# Side-chain edits in a minibinder against a thioredoxin-like protein

The target was a thioredoxin-like protein from Dothideomycetes.

Target sequence: MNVALNRKRSASTPEPDDAGPRVSGIPFTEPLKRTKTEGELDEIDVISPSEAWPVDVPGILSSPTLPGPRGGNLQSHDNMANYAANSSILVFCVQGDNYQLHYNLLCSALPDLYALSPSLQAFVLCRDPSTHSPSTTAPFSLPLIQAVGPSYNHFVRLGLLHPIGGGLYPLDALVVVDARGRRRLVLPFGWGAGRHAGNAGGGRTVQSRLMEMLKGCIETLSHEP

Starting minibinder: MTKDEKAEAAYDKFLKQSIKYILTIKKFGGSEDIKNVKNEDDVKKLMEENKKQLLKVIKEFVD

Predicted structure:
């Protein structure tokens, strides 16, 4: 199995959707069980403007870009410098400590996203920038914003506090904010979502579907007034 | 509204989102720290057990 190294789920409790999708070590689920997971992803939709909650974009972008894992001093980065109000779609890579699947997927998709929306901006919101690893597959890295400080918590602003994370940890996600500062999509990536849905290949199907939802959202939003 | 009332309203929004998010990632074989969660009522119990701590954090941002 293999959500993690084939650790058994707590086996004595039935899941509502049975076996709960999981697991790994690949001496286990067939690819066809991934069809059910794919169907459940259809419940993740772009949130309409009237239902989307507002995001304090200036409050998030006013935070300085923090030093990455290279350990050196960063030059100042003005997160607002390339932000065009009423034009820029924002993608936030919301991540906790050392979990970077969605960061890597986002970096791989960025050329396609920029082609769909040239003024799109992407940022990392992480709890501790020192745990962030640069992508091994992209020629660039995204600005790192420390999401929790003494007087602010950007996970609260995005509605992504982990319910048992002590107030300091996020639900790992890719989040889309439209040009009017409204949160229009939340793609879940927490703790192996997209990697371990059935393990051994089912996770890659979920990953591909989540990234297609991202591209579809950006395309839809790029045509909105 | 008072600061406490604003925080309660924000918590209700987080509850709705957390139910959807956690049940979705649970179906994907997700986080080990939610392995005992199977349905909406389990998410509500989890959130309620942590409500005081969550409200404390949320309250810092409603004013």
């Amino acid at each position: 199995m293999n959500v993690a190294l084939n650790r058994k789920r707590s086996a004595s409790t039935p899941e509502p959707d049975d076996a709960g999708p999981r697991v790994s070590g690949i001496p286990f689920t067939e690819p066809l069980k991934r069809t059910k997971t794919e169907g459940e992803l259809d419940e993740i939709d772009v949130i309409s403007p009237s239902e989307a909650w507002p995001v304090d974009v200036p409050g998030i972008l006013s935070s300085p870009t923090l030093p990455g894992p290279r350990g050196g001093n960063l030059q100042s980065h003005d997160n607002m410098a390339n932000y065009a109000a009423n034009s820029s779609i924002l993608v936030f890579c919301v991540q906790g400590d050392n979990y970077q699947l969605h960061y890597n997927l986002l970096c791989s998709a960025l050329p396609d996203l920029y082609a769909l929306s040239p003024s799109l901006q992407a940022f990392v919101l992480c709890r501790d920038p020192s745990t962030h690893s640069p992508s091994t597959t992209a020629p660039f890295s995204l600005p790192l914003i420390q999401a929790v400080g003494p007087s602010y918590n950007h996970f609260v602003r995005l509605g992504l506090l982990h319910p048992i994370g002590g107030g300091l940890y996020p639900l790992d996600a890719l989040v889309v904010v439209d040009a009017r500062g409204r949160r229009r999509l939340v793609l879940p990536f927490g703790w192996g979502a997209g990697r371990h849905a059935g393990n051994a290949g089912g996770g890659r199907t979920v990953q591909s579907r989540l990234m297609e939802m991202l591209k579809g959202c950006i395309e839809t939003l790029s045509h909105e007034p | 509204m008072t600061k406490d009332e604003k925080a309660e309203a924000a918590y209700d929004k987080f509850l709705k989102q957390s139910i959807k998010y956690i049940l979705t990632i649970k179906k994907f074989g997700g986080s080990e720290d939610i392995k005992n969660v199977k349905n909406e009522d389990d998410v509500k119990k989890l959130m309620e057990e942590n409500k005081k701590q969550l409200l404390k954090v949320i309250k810092e941002f409603v004013d």

All structures and binding changes described here came from computational prediction, and none was measured in the lab.

## Candidate 1: L46R

The binder's L46, in helix 2, rested against P163 and I164 in a target loop. Replacing it with arginine was strongly disfavored by the calculation, so the starting design remained the baseline.

The variant had no reliable bound arrangement whose contacts could be read. Proline and isoleucine offer a nonpolar surface, which probably suited leucine much better than a long side chain ending in a charge.

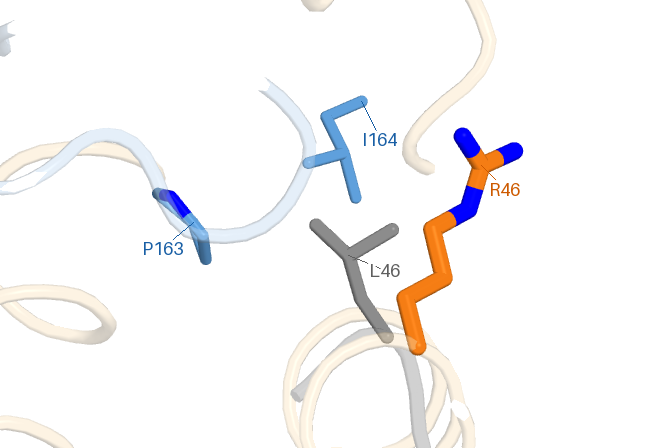
Binder edit L46R beside target P163 and I164, with the old side chain in gray, the new one in orange and target residues in blue. Throughout, dashed lines are the polar contacts of just the one model drawn; the text counts only contacts that most of the models share.

## Candidate 2: L54G

Farther along helix 2, L54G removed a side chain that touched the target's L161 and P163. This was expected to hurt binding badly, and the baseline kept its leucine.

The binder could no longer be placed with confidence. Glycine leaves nothing to cover a hydrophobic patch and also tends to destabilize helices, so both packing and folding may have suffered.

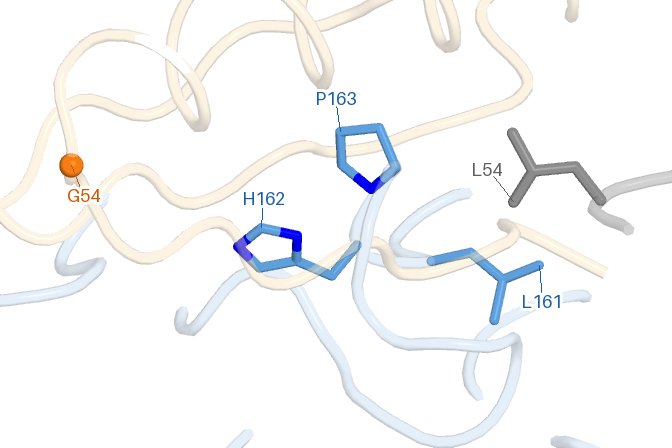
L54G laid onto the earlier design's pose, with target L161, H162 and P163.

## Candidate 3: F28Q

In helix 1, F28Q put a polar amide in place of a ring that lay against the target's T37, L41, A197 and V206. The calculation favored the edit, and this candidate became the baseline.

Q28 formed a hydrogen bond to the backbone of target P188 and touched target F189 and V206. The binder shifted, giving up hydrogen bonds from its Y21 to the target backbone at D172 and G190, and from its Q53 to the backbone at G166. Glutamine can pair with exposed backbone in a way phenylalanine cannot, which may have outweighed those losses.

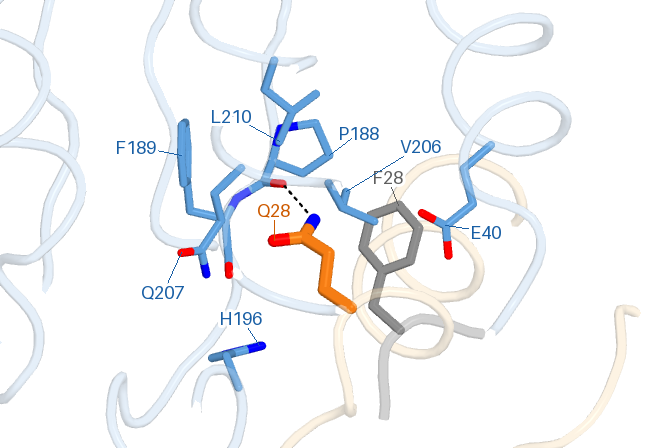
F28Q among target residues including P188, F189, V206 and Q207.

## Candidate 4: F14D

On the new baseline, F14 in binder helix 1 sat against the target's V156, G159, L160 and L161. Changing it to aspartate was heavily disfavored by the calculation, and the edit was dropped.

No dependable complex emerged. Aspartate is short and charged, so it probably left this hydrophobic patch uncovered while bringing in a carboxylate that is costly to remove from water.

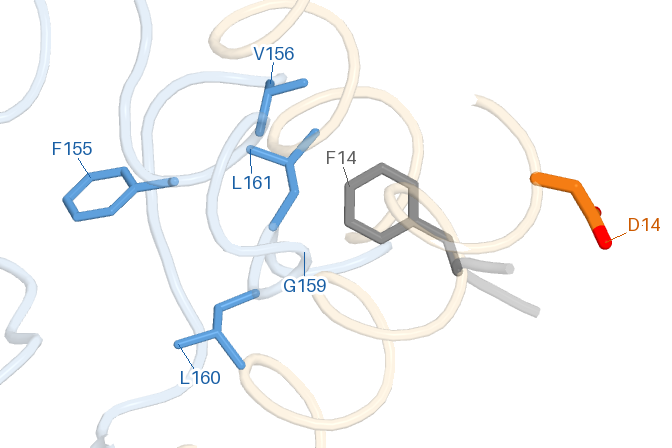
F14D superimposed on the earlier design's pose, near target V156, G159, L160 and L161.

## Candidate 5: L46R

L46R was tried again, now with Q28 present and with the binder's L46 touching only target I164. It was expected to hurt severely, and the baseline stood.

As before, the prediction gave no trustworthy placement. The shift that came with F28Q had apparently made this nonpolar site no more hospitable to arginine.

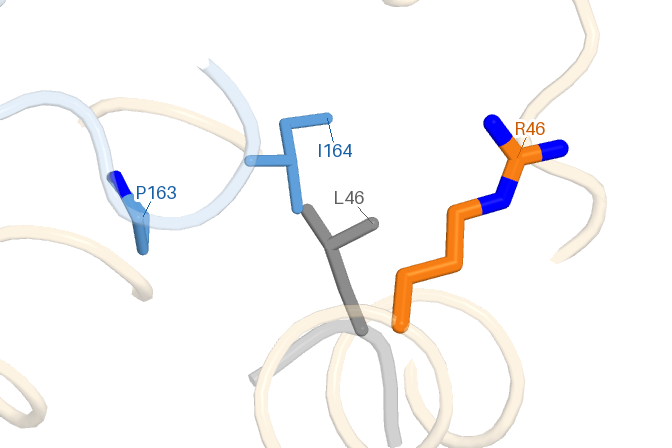
L46R in the Q28 background, next to target P163 and I164.

## Candidate 6: V57Y

V57 in binder helix 2 lay against the target's G167, and this candidate enlarged it to tyrosine. The calculation disfavored that by a wide margin, so valine stayed.

The bound position was too uncertain to interpret. Contact with a glycine means a close approach to the target's backbone, and there may simply have been no room for an aromatic ring.

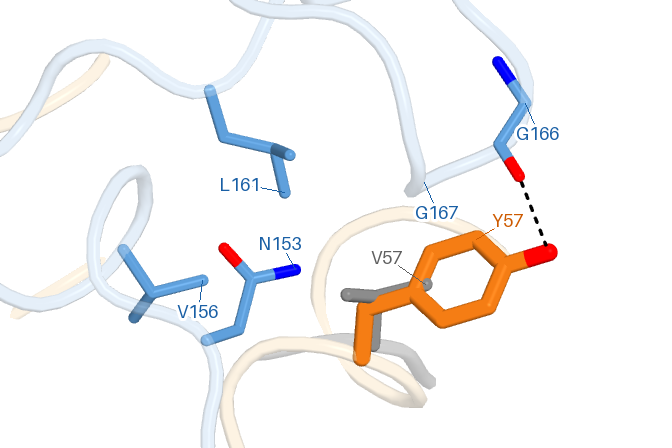
V57Y with target N153, V156, L161, G166 and G167.

## Candidate 7: F14E

F14E placed glutamate, one methylene longer than aspartate, where the binder's ring met target V156, G159, L160 and L161. It was expected to hurt greatly and was not kept.

This variant also lacked a credible bound structure. With both acids faring so poorly, charge on a nonpolar patch seemed a likelier problem than reach alone.

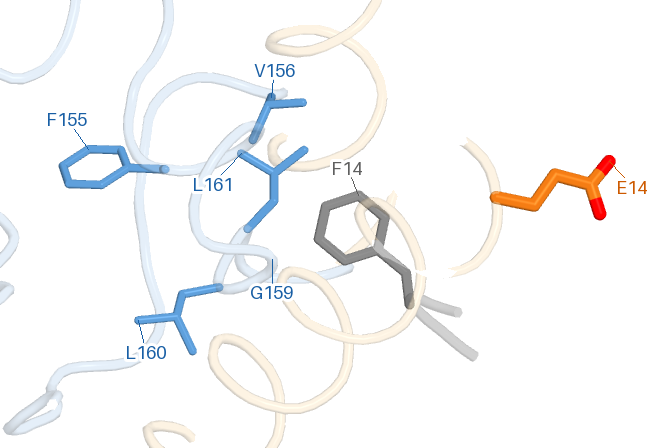
F14E overlaid on the earlier design's pose, with target V156, G159, L160 and L161.

## Candidate 8: K26V

K26V changed a helix 1 lysine that had no consistent contact with the target. The edit was expected to help, and it joined F28Q in the baseline.

V26 made no consistent contact either, but the binder moved. Its I22 now touched target L171, its Q28 gained a hydrogen bond to the backbone of target G190, and its G30 formed a backbone-to-backbone hydrogen bond with target W191. The benefit was presumably indirect, although the contacts did not show how valine brought it about.

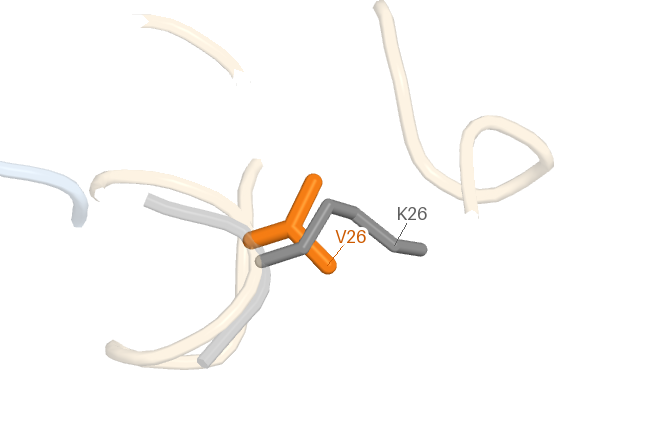
K26V on the binder, with no target residue near enough to draw.

## Candidate 9: M47W

The binder's M47, in helix 2, leaned on target P163 and was replaced by tryptophan. The calculation strongly favored this candidate, which became the baseline.

W47 touched the same proline. Elsewhere, binder F14 picked up contact with target V156, binder Y21 met target L171, and binder Q28 hydrogen-bonded to target Q207, while binder Q53 lost contact with target G166. Aromatic faces stack well against proline rings, so the broad indole may have seated the whole binder more firmly than flexible methionine did.

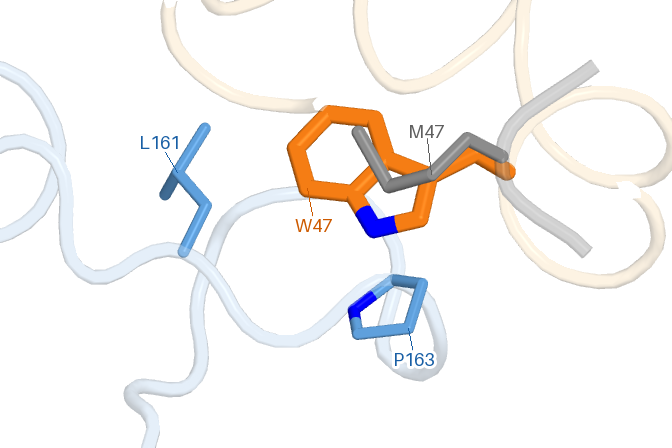
M47W alongside target L161 and P163.

## Candidate 10: F14M

Binder F14 now touched the target's W53, V156, G159 and L161. Exchanging it for methionine was roughly neutral in the calculation, and the baseline retained phenylalanine.

M14 reached the same residues. Binder Q53 regained its contact and backbone hydrogen bond with target G166, while binder Y21 and T24 lost some packing. Set beside the two acids, this suggested that position 14 needed hydrophobic bulk but could do without a ring.

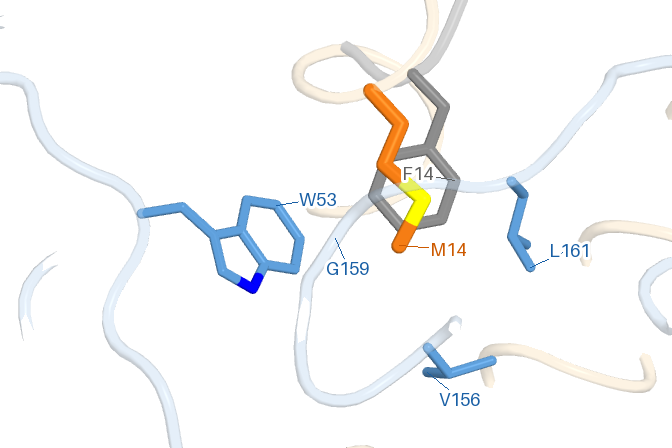
F14M with target W53, V156, G159 and L161.

## Candidate 11: F61E

Near the end of helix 2, F61E replaced a ring that lay along the target's S151, Y152 and N153. Predicted binding was essentially unchanged, and the edit was not carried forward.

E61 touched target Y152, N153 and V156, hydrogen-bonded to the N153 backbone and made a salt bridge with target R157. Binder F14 lost contact with target L161. Glutamate was probably tolerated here, unlike at position 14, because it had polar partners and an opposite charge nearby.

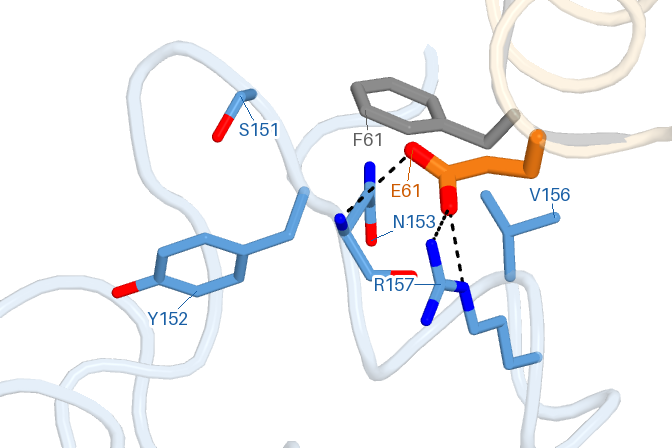
F61E near target S151, Y152, N153, V156 and R157.

## Candidate 12: Q28V

By this point binder Q28 hydrogen-bonded to target Q207 and to the target backbone at P188, G190 and, through its own backbone, G192. It also nestled against target F189 and V206. Substituting valine was disfavored by the calculation, so glutamine stayed.

V28 touched only target E40 and V206. The binder shifted and its G30 lost the hydrogen bond to target W191, although its I34 and Q53 gained packing. Both phenylalanine and valine had now ranked below glutamine, pointing to hydrogen bonding as this position's likely contribution.

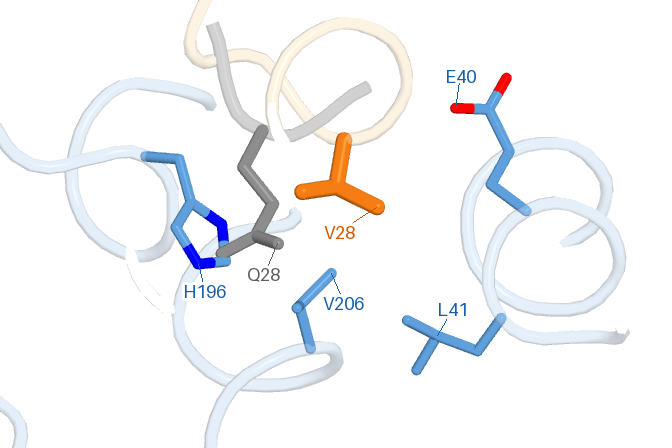
Q28V with the old binder laid onto the new pose, showing target E40, L41, H196 and V206.

## Candidate 13: D33K

D33K reversed the charge of a binder loop residue that touched target I164. It was expected neither to help nor to hurt appreciably, leaving the baseline as it was.

K33 formed a salt bridge with target D97 and lay against target H162, I164 and Y169. Binder Q53 also recovered its hydrogen bond to the backbone of target G166. The cost of desolvating and ordering a flexible lysine may have cancelled these gains.

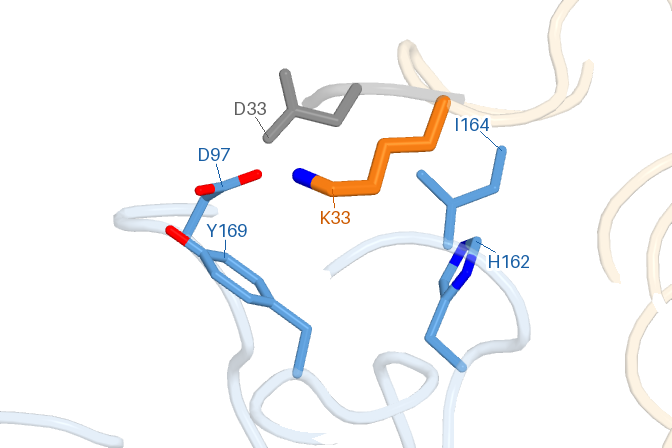
D33K with target D97, H162, I164 and Y169.

## Candidate 14: Q17I

In binder helix 1, Q17 rested on target W53 and hydrogen-bonded to target R183. An isoleucine there was expected to hurt and was not adopted.

I17 kept the W53 contact but could not bond to R183. Binder Y21 also came away from target L160 and L171, and binder Q28 lost packing against target G190. The missing polar link was a plausible cause, perhaps compounded by the looser fit along the helix.

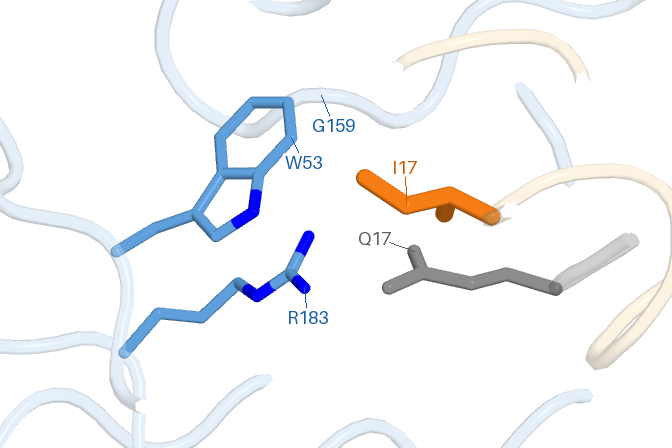
Q17I beside target W53, G159 and R183.

## Candidate 15: F61Y

F61Y added a hydroxyl to the binder ring that contacted target S151, Y152 and N153. The calculation had no clear preference, so F61 remained.

Y61 hydrogen-bonded to the backbone of target Y152 and touched Y152, N153 and V156, while binder T24 lost contact with target I44. Similar results for phenylalanine, glutamate and tyrosine suggested a permissive position.

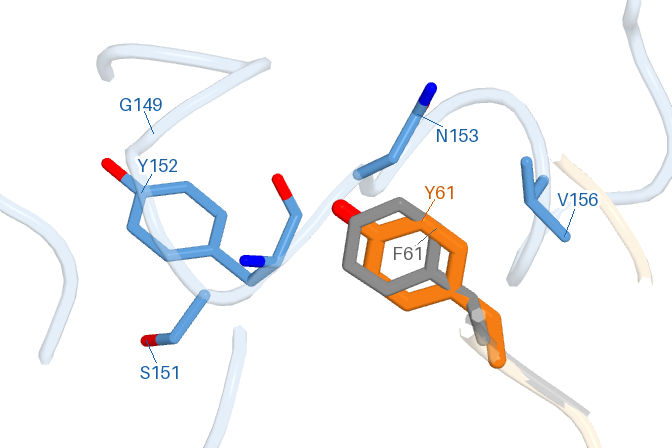
F61Y with target residues including S151, Y152, N153 and V156.

## Candidate 16: L46V

L46V shortened the helix 2 side chain that sat against target P163 and I164. The calculation disfavored it, and the baseline kept leucine.

V46 touched both of the same residues, so the contacts alone did not explain the drop. Valine may have fitted less snugly, and its β-branching suits helices less well. Staying nonpolar probably made it less damaging than arginine.

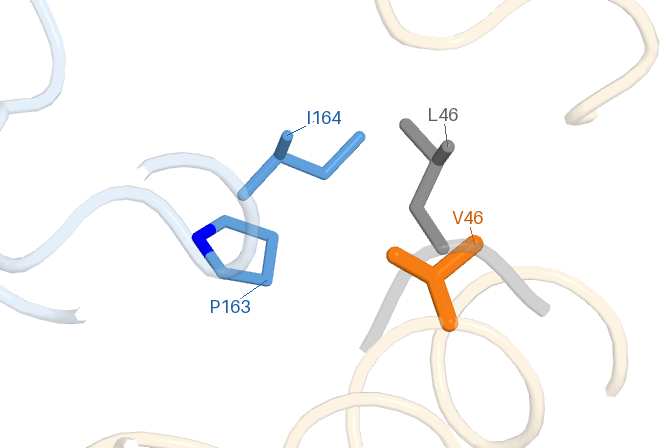
L46V against target P163 and I164.

## Candidate 17: S18K

The small S18 in binder helix 1 only grazed target L171. Replacing it with lysine was expected to hurt a great deal, and serine was retained.

K18 reached target L160 and L171 and hydrogen-bonded to the backbone of target G159. The binder moved, gaining contacts through I25, I34 and L54, but its F14, Y21 and I22 lost contact with target L161, I44 and P163, respectively. A long, charged side chain wedged beside leucines probably disturbed the fit of helix 1.

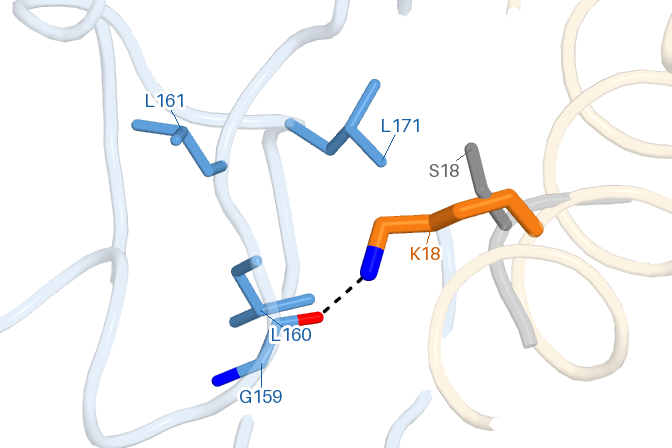
S18K among target G159, L160, L161 and L171.

## The design with K26V, F28Q and M47W

Candidate 9 was the best of the series, and the calculation favored it far above the start.

Final sequence: MTKDEKAEAAYDKFLKQSIKYILTIVKQGGSEDIKNVKNEDDVKKLWEENKKQLLKVIKEFVD

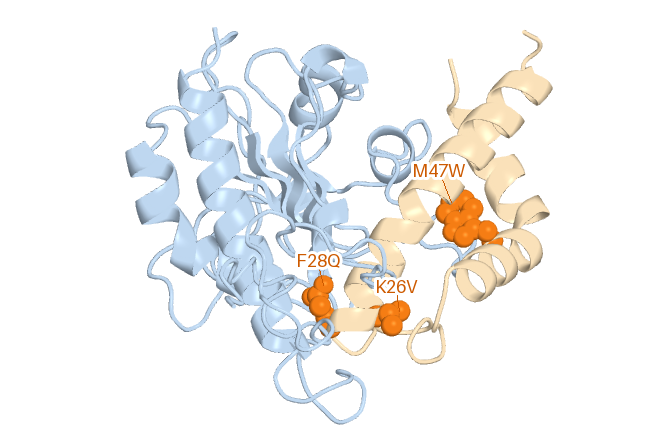
The whole final complex, with the target in pale blue, the binder in pale orange and the K26V, F28Q and M47W side chains as orange spheres.

## What this target wanted from a binder

The predictions favored nonpolar coverage of the target's V156 to I164 stretch. On the binder, that meant phenylalanine or methionine at 14, leucine at 46 and 54, and tryptophan at 47 against target P163. Binder Y21 also packed broadly, though it was never edited.

Where the target offered hydrogen bond partners, the predictions favored glutamine: at binder position 17 for target R183, and at 28 for target Q207 and the backbone around P188 and G190. Valine was preferred to lysine at 26, apparently indirectly. Positions 33 and 61 accepted the alternatives tried, but their new salt bridges brought no predicted gain.

The changes to avoid, by the same calculations, were acids at binder position 14, arginine or valine at 46, glycine at 54, nonpolar replacements for Q17 or Q28, and large side chains at the seemingly tight positions 18 and 57.